User: The target is a pyrimidine 5'-nucleotidase from Pseudomonadota, possibly just one domain of it, and the binder is a 71-residue minibinder.

Target sequence: MQQQSEITCRAASPGPDLRHLDTWVFDLDHTLYTVDGDQHTAMEERICRFVQQHLGMARDPAWALQKRYLQDYGSTLAGLIRHHGIDPDHYHDEINDIAGLALKPAPQLRSGLARLPGRRLVFTNNCGRFARAVLDRLEIADLFCAIVDAKALDFRAKPDPAAYAALVALQGVHADRAVLFEDSARNLVPANALGMTTVWLNNGLGQSYWRIATPELHIDHETGNLTQFLHSIRV

Starting binder: SDEELVKLIFAVYDKLKEEAGEAVAMYRLRVIVEAVKNGVSKAKIISGSKLVKESGNVHEAFREFKRIMRS

This is the structural model for those sequences.
Amino acid sequence: MQQQSEITCRAASPGPDLRHLDTWVFDLDHTLYTVDGDQHTAMEERICRFVQQHLGMARDPAWALQKRYLQDYGSTLAGLIRHHGIDPDHYHDEINDIAGLALKPAPQLRSGLARLPGRRLVFTNNCGRFARAVLDRLEIADLFCAIVDAKALDFRAKPDPAAYAALVALQGVHADRAVLFEDSARNLVPANALGMTTVWLNNGLGQSYWRIATPELHIDHETGNLTQFLHSIRV
Amino acid sequence: SDEELVKLIFAVYDKLKEEAGEAVAMYRLRVIVEAVKNGVSKAKIISGSKLVKESGNVHEAFREFKRIMRS
């Protein structure tokens, strides 16, 4: 009887020790799914067109306003509501394009998420209907216990520090046992300030500006691949 | 309600930032976050937040908020 020789493929050194966490908070856009640069540009152009049409503006001033509101309020929509009373449902219906994303089931992401003990939450500046549609297309929606969306936060957006305190209070989050996954480095700043662990998804979609603009940002972990990271961590 | 809780947390932060600066406002947000960790109810957070929002002296109101958190 020959004993089967098992060639054990020694994994690289174990990844970060995250066994103290019981709450896993995820940004939606460019974190749980990604788009290419053409899709990102198309979305920005839809926003600019929305601003032009609804405020009666030429392209160049509309584009400038779009960027200013994104900078000042964390999302263009937050500025549009505050200063112009824009209907958020109309905005989301025009801007979000679930069919154009061509999302497919993400079994490796699903298995990585399933490793995480405790609660998985979505924390998004986007609308909850779109978030649910994304999670359904990826076949991961059943792994999340809540979506904290733009409406739940009274259309005040990340990185407003009060949005994070509201998340904590709404969901009963123990910040010292929670982690935020985000592609936008500036959105990690208030999470760190309130005691959360931070993971930056450095996915190459131009977020380098936000890191340069936030030089005191403490990022606990950085990855270019969320699925790989989730399989690497100790939980 | 959750809607009232959220609006009040934003109102408290905005008021603290305006009257006492961002560093103080951030410190006060951390107190609210710690209260949640310690099991303080949404109702107590709402009550204390109203005191700060409506106050003429945010520092006195926040001391009373902390007392409510412990009661």

What is the site like?

Model: It is a largely hydrophobic helical surface that includes the target's Leu153, Pro161, Ala162, Ala165, Ala166, Val168, Ala169, Leu170 and Leu194. Adjoining loops carry the charged Asp154, Arg156, Asp160 and Asp176. Every residue numbered above 71 here belongs to the target, and the rest to the binder. All structures and outcomes are computed, reflecting a model's assessment of the interface rather than any measurement.

User: Taking the starting binder as the current lead, what does Lys42→Arg do in helix 3?

Model: Predicted binding is reduced. The binder's Lys42 rests against the target's Leu170 and hydrogen-bonds to its backbone, whereas arginine only grazes Ala169 and Leu170. The charge is the same, so the broader guanidinium group probably fits this spot less well. Lysine stays.

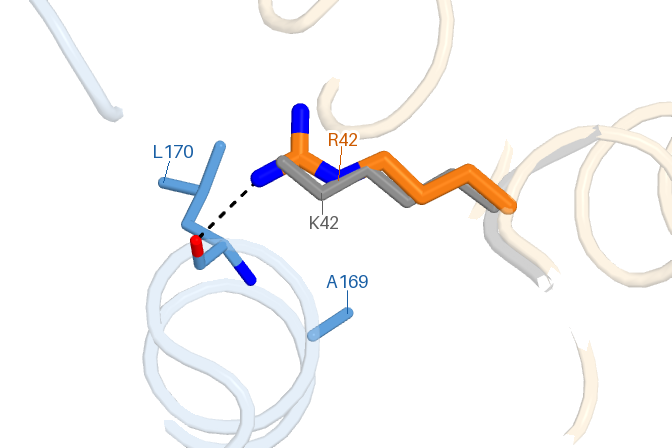
Lys42→Arg near the target's Ala169 and Leu170, with the old side chain gray, the new one orange and target residues blue. In every panel, a dashed line is a polar contact in that particular model; the discussion ignores those that don't recur across predictions.

User: What about Ala43→Ser, next door?

Model: Computed binding goes down sharply, and the model cannot place the candidate with confidence. Ala43 makes no consistent contact with the target, so the contacts leave this unexplained. The edit is dropped.

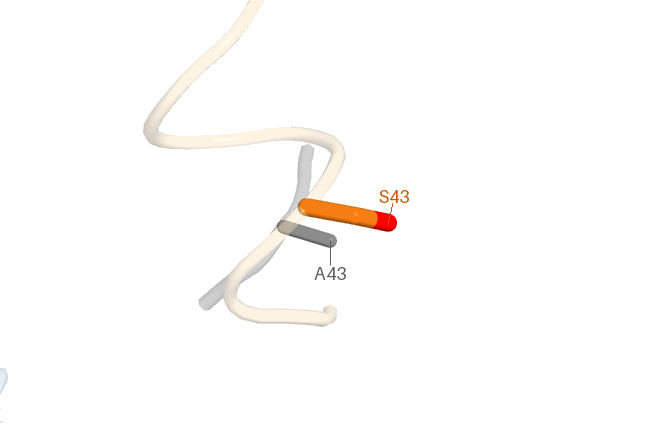
Ala43→Ser, with no target residue near enough to draw.

User: And Leu5→Phe in helix 1?

Model: This candidate is less likely to bind, by the model. Leucine touches the target's Ala169, and phenylalanine reaches Leu170 as well. However, the binder's Phe10 loses Asp160, and Ala165 trades Ile9 and Val33 for Leu29. The larger ring may nudge the helices into a poorer fit, so leucine is kept.

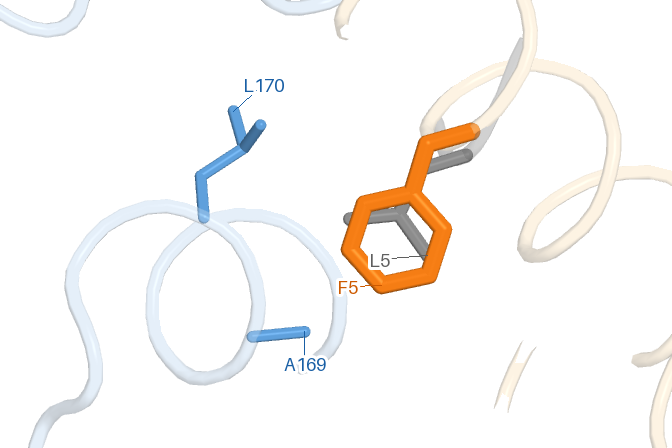
Leu5→Phe beside the target's Ala169 and Leu170.

User: How does Val33→Leu in helix 2 fare?

Model: Predicted binding is greatly reduced. Val33 nestles among the target's Ala165, Val168 and Leu194, while with leucine no reliable complex emerges. Both are hydrophobic, which suggests the space suits a short, branched side chain and cannot take a longer one. Valine remains.

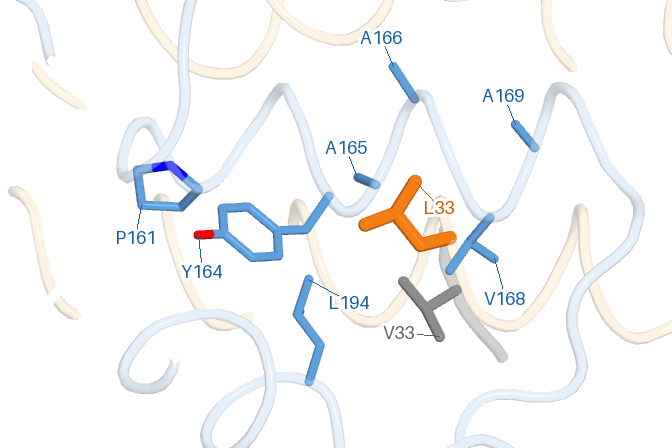
Val33→Leu among target residues including Ala165, Val168 and Leu194.

User: What happens with Glu18→Ala in helix 1?

Model: Computed binding goes up, and this becomes the current lead. Neither side chain holds a contact with the target. Elsewhere, Ile9 gains Ala166 and Leu29 gains Ala165, while Val6 loses Ala166, Phe10 loses Asp160 and Met26 loses Leu194. Alanine may steady the helix, or shedding a negative charge may help near the target's aspartates, but the contacts establish neither.

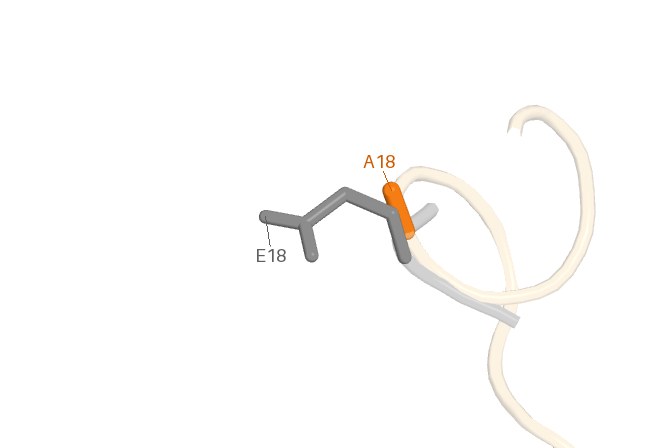
Glu18→Ala, with no target residue close enough to show.

User: What of Phe10→Glu + Leu29→Ile + Lys37→Phe?

Model: The model finds this candidate far less likely to bind, and gives it no dependable pose. In the current lead, Phe10 lies against the target's Leu153, Arg156, Ala162 and Ala163, Leu29 covers Pro161, Ala162 and Ala165, and Lys37 forms a salt bridge with Asp176. The edits put a charge on a hydrophobic patch, reshape a packing residue and remove an ion pair. Any of these could hurt, and this candidate cannot separate them. None is carried forward.

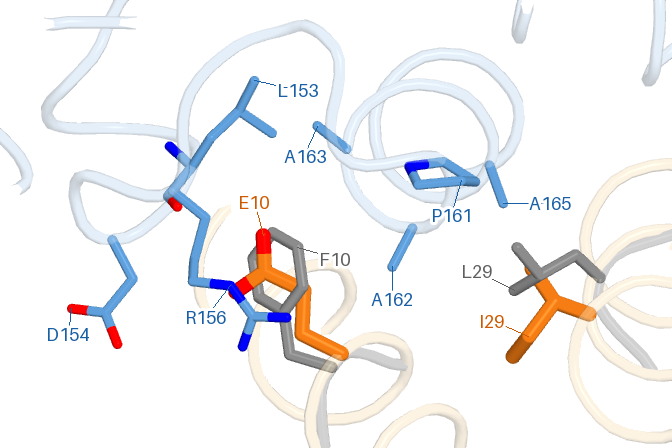
Phe10→Glu and Leu29→Ile, with target residues including Leu153, Arg156, Pro161, Ala162 and Ala165.

User: And Glu60→Lys, in helix 4?

Model: Predicted binding is improved, making this the current lead. Position 60 has no lasting target contact with either residue. Val6 regains Ala166 and Met26 reaches Pro190 and Ala193, while Phe10 loses Ala163, Leu29 loses Ala162 and Val33 loses Val168. The effect looks indirect. As with Glu18→Ala, the binder becomes more positive, which may suit the acidic loops around the site.

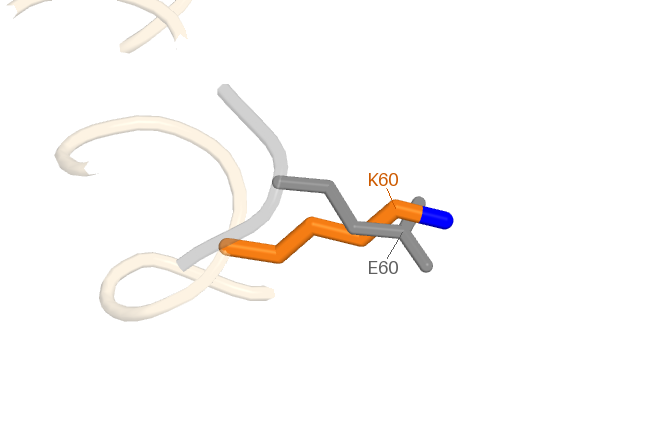
Glu60→Lys, with no target residue within drawing range.

User: How about Ile9→Ser + Tyr27→Glu + Leu29→Pro?

Model: This candidate is more likely to bind, by the model, and all three edits enter the current lead. Ile9 sits against the target's Ala165 and Ala166, whereas serine keeps Ala166 and hydrogen-bonds to the backbone of Ala162. Pro29 retains leucine's contacts with Pro161 and Ala165 and adds Leu194. Position 27 has no regular target contact before or after.

Meanwhile, Lys7 forms a salt bridge with Asp154 and Phe10 regains Asp160, though Val6 leaves Ala166 and Met26 leaves Pro190 and Ala193. Smaller side chains may let the binder settle closer to this alanine-rich surface, despite proline's tendency to disrupt helices. No edit can be credited alone.

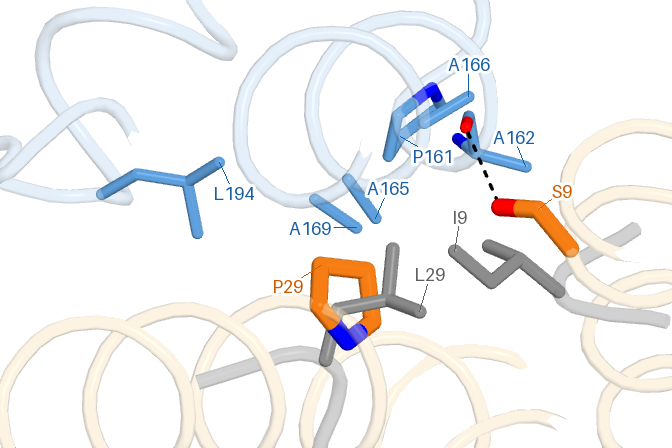
Leu29→Pro and Ile9→Ser facing target residues including Pro161, Ala162, Ala165, Ala166 and Leu194.

User: What does Lys7→Val do in helix 1?

Model: Computed binding drops steeply. Lys7 lies along the target's Asp154 and pairs with its charge, and the valine candidate has no trustworthy placement. Valine is short and neutral, so losing the salt bridge is a plausible cause. Lysine is retained.

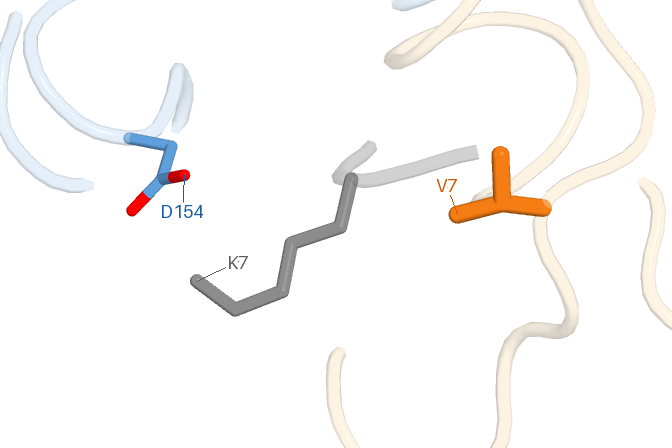
Lys7→Val next to the target's Asp154.

User: And Met26→Lys in helix 2?

Model: Predicted binding is much reduced. Methionine spans the target's Pro161 and Leu194, but lysine touches only Pro161. Farther off, Leu5 loses Leu170 and Lys7 no longer rests against Asp154, although Asp14 moves clear of the similarly charged Asp160. A charged tip probably suits this hydrophobic patch poorly, even though it makes the binder more positive. Methionine stays.

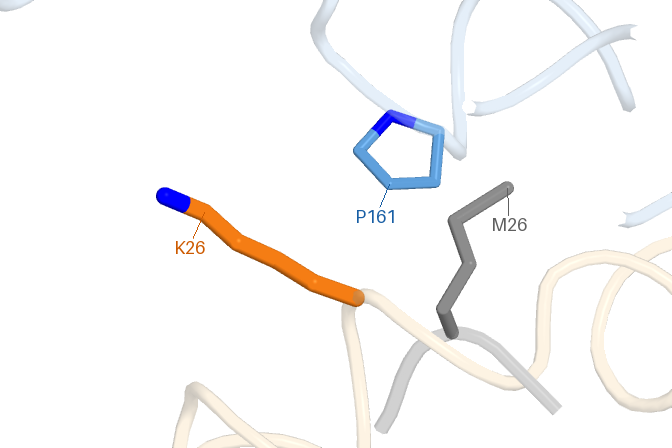
Met26→Lys beside the target's Pro161.

User: What does Ala43→Ser do on the current lead?

Model: Predicted binding is essentially unchanged, so alanine stays. Neither residue engages the target consistently. The same edit costs the starting binder heavily, so its effect seems to depend on the surrounding sequence, or on how securely the model places the binder.

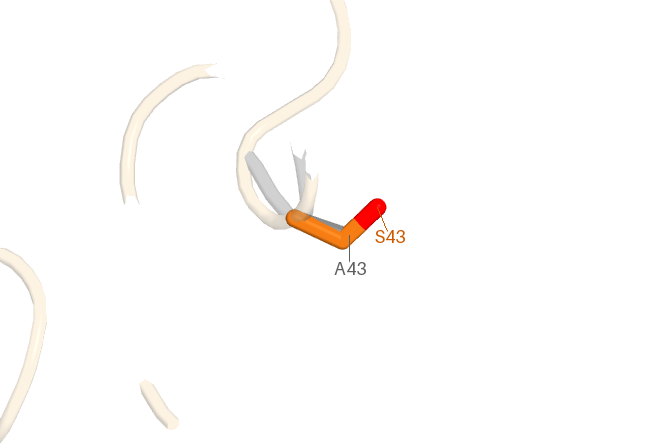
Ala43→Ser, with no target residue nearby to display.

User: What about Phe10→Val?

Model: By the model, this candidate is much less likely to bind. The phenylalanine ring touches the target's Leu153, Arg156, Asp160, Ala162 and Ala163, and valine keeps only Arg156. Val6 picks up Ala152 and Asp14 moves away from Asp160, but Lys7 stops packing against Asp154 and Ile32 loses Ala165. Being hydrophobic is apparently not enough here, since the position also seems to need a ring's breadth. Phenylalanine is kept.

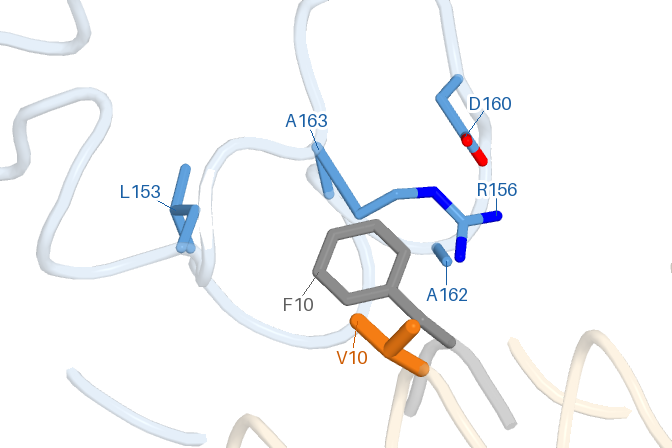
Phe10→Val with the target's Leu153, Arg156, Asp160, Ala162 and Ala163.

User: How does Val6→Thr + Lys7→Asp + Met26→Ser turn out?

Model: Computed binding goes down by a wide margin. Val6 touches the target's Leu153 and Leu170, while threonine holds only Leu153. Asp7 replaces the salt bridge to Asp154 with a repulsive pairing, and Ser26 gives up methionine's contacts with Pro161 and Leu194. Phe10 also loses Asp160 and Pro29 loses Leu194, though Asp14 again clears Asp160. The result agrees with the single edits at positions 7 and 26, but the share of each edit is unknown. All three are discarded.

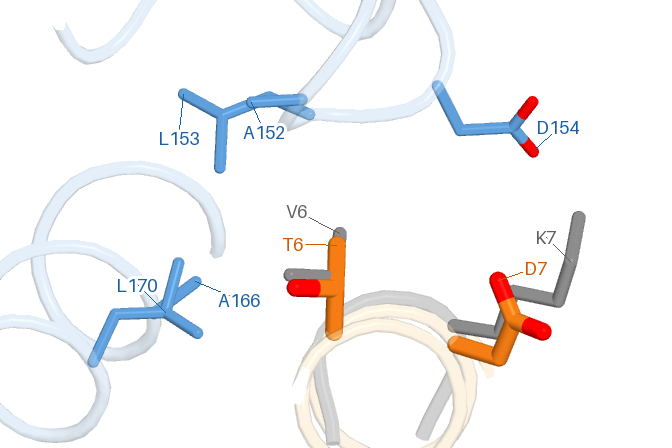
Val6→Thr and Lys7→Asp near target residues including Leu153, Asp154 and Leu170.

User: And Phe10→Glu by itself?

Model: Predicted binding is severely reduced, and the model settles on no convincing complex. Glutamate removes the ring that covers the target's Leu153, Ala162 and Ala163, and would bring a negative charge near Asp160. Arg156 is close by, but apparently cannot compensate. Together with the valine result, this points to a need for a large hydrophobic side chain, and this edit alone might account for the earlier drop with Phe10→Glu + Leu29→Ile + Lys37→Phe. Phe10 remains.

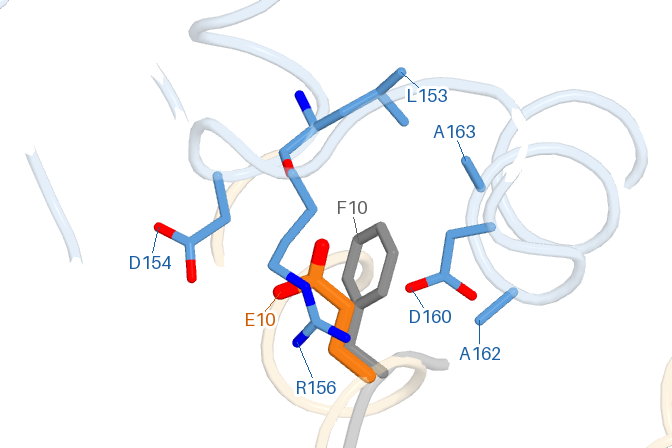
Phe10→Glu among target residues including Leu153, Arg156, Asp160 and Ala162.

User: What happens with Asp14→Glu in helix 1?

Model: Computed binding stays about level. Both acids form a salt bridge with the target's Arg156, and both sit near the negative Asp160. The extra length seems to matter little, and the current lead keeps aspartate.

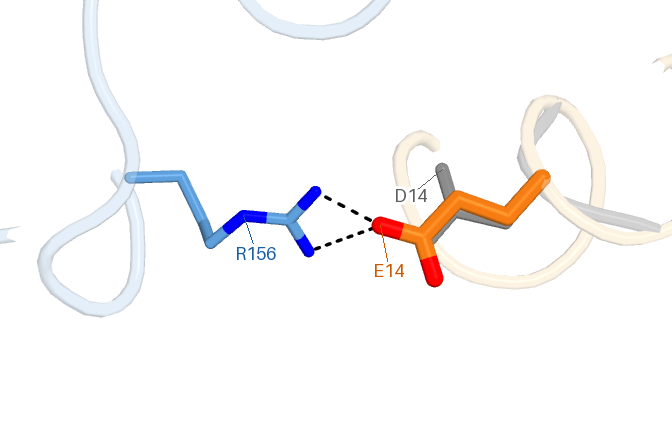
Asp14→Glu beside the target's Arg156.

User: Which design comes out best overall?

Model: The one carrying Ile9→Ser + Glu18→Ala + Tyr27→Glu + Leu29→Pro + Glu60→Lys. By the model, it is far more likely to bind than the starting binder, and its interface is predicted with confidence.

Final binder: SDEELVKLSFAVYDKLKAEAGEAVAMERPRVIVEAVKNGVSKAKIISGSKLVKESGNVHKAFREFKRIMRS

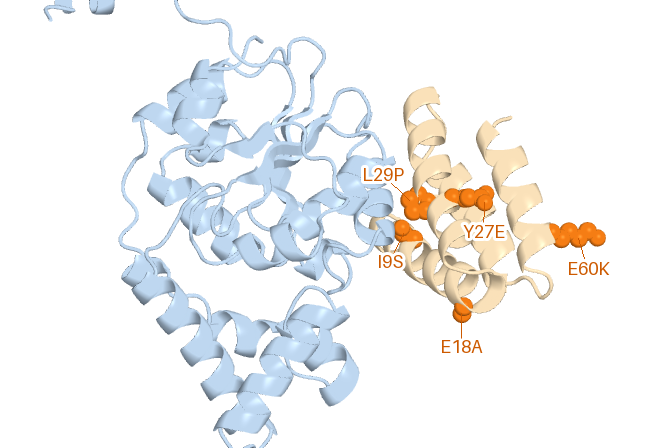
The whole final complex, with the target pale blue, the binder pale orange and side chains that differ from the start as orange spheres.

User: So what does this target want from a binder?

Model: The predictions favor closely fitted hydrophobic side chains from helices 1 and 2. On the binder, that means a broad ring at position 10 over the target's Leu153 and Ala162, methionine at 26 across Pro161 and Leu194, valine at 33 against Val168, and leucine at 5 beside Ala169. Small residues at 9 and 29 suit the surface around Ala162 and Ala165, though they are only tested together, alongside Glu27. Val6, Tyr13, Ile32 and Val36 add packing, but none is tested alone.

Around the rim, the predictions favor Lys7 pairing with the target's Asp154 and Lys42 reaching the backbone of Leu170. Either acid at 14 serves for Arg156, and Lys37 pairs with Asp176, although its own contribution is not isolated. Away from the site, replacing the glutamates at 18 and 60 improves predicted binding, for uncertain reasons.

The changes to avoid, by the model, are extra bulk at 5 or 33, a small or acidic residue at 10, a charged one at 26, loss of the positive charge at 7, and arginine at 42.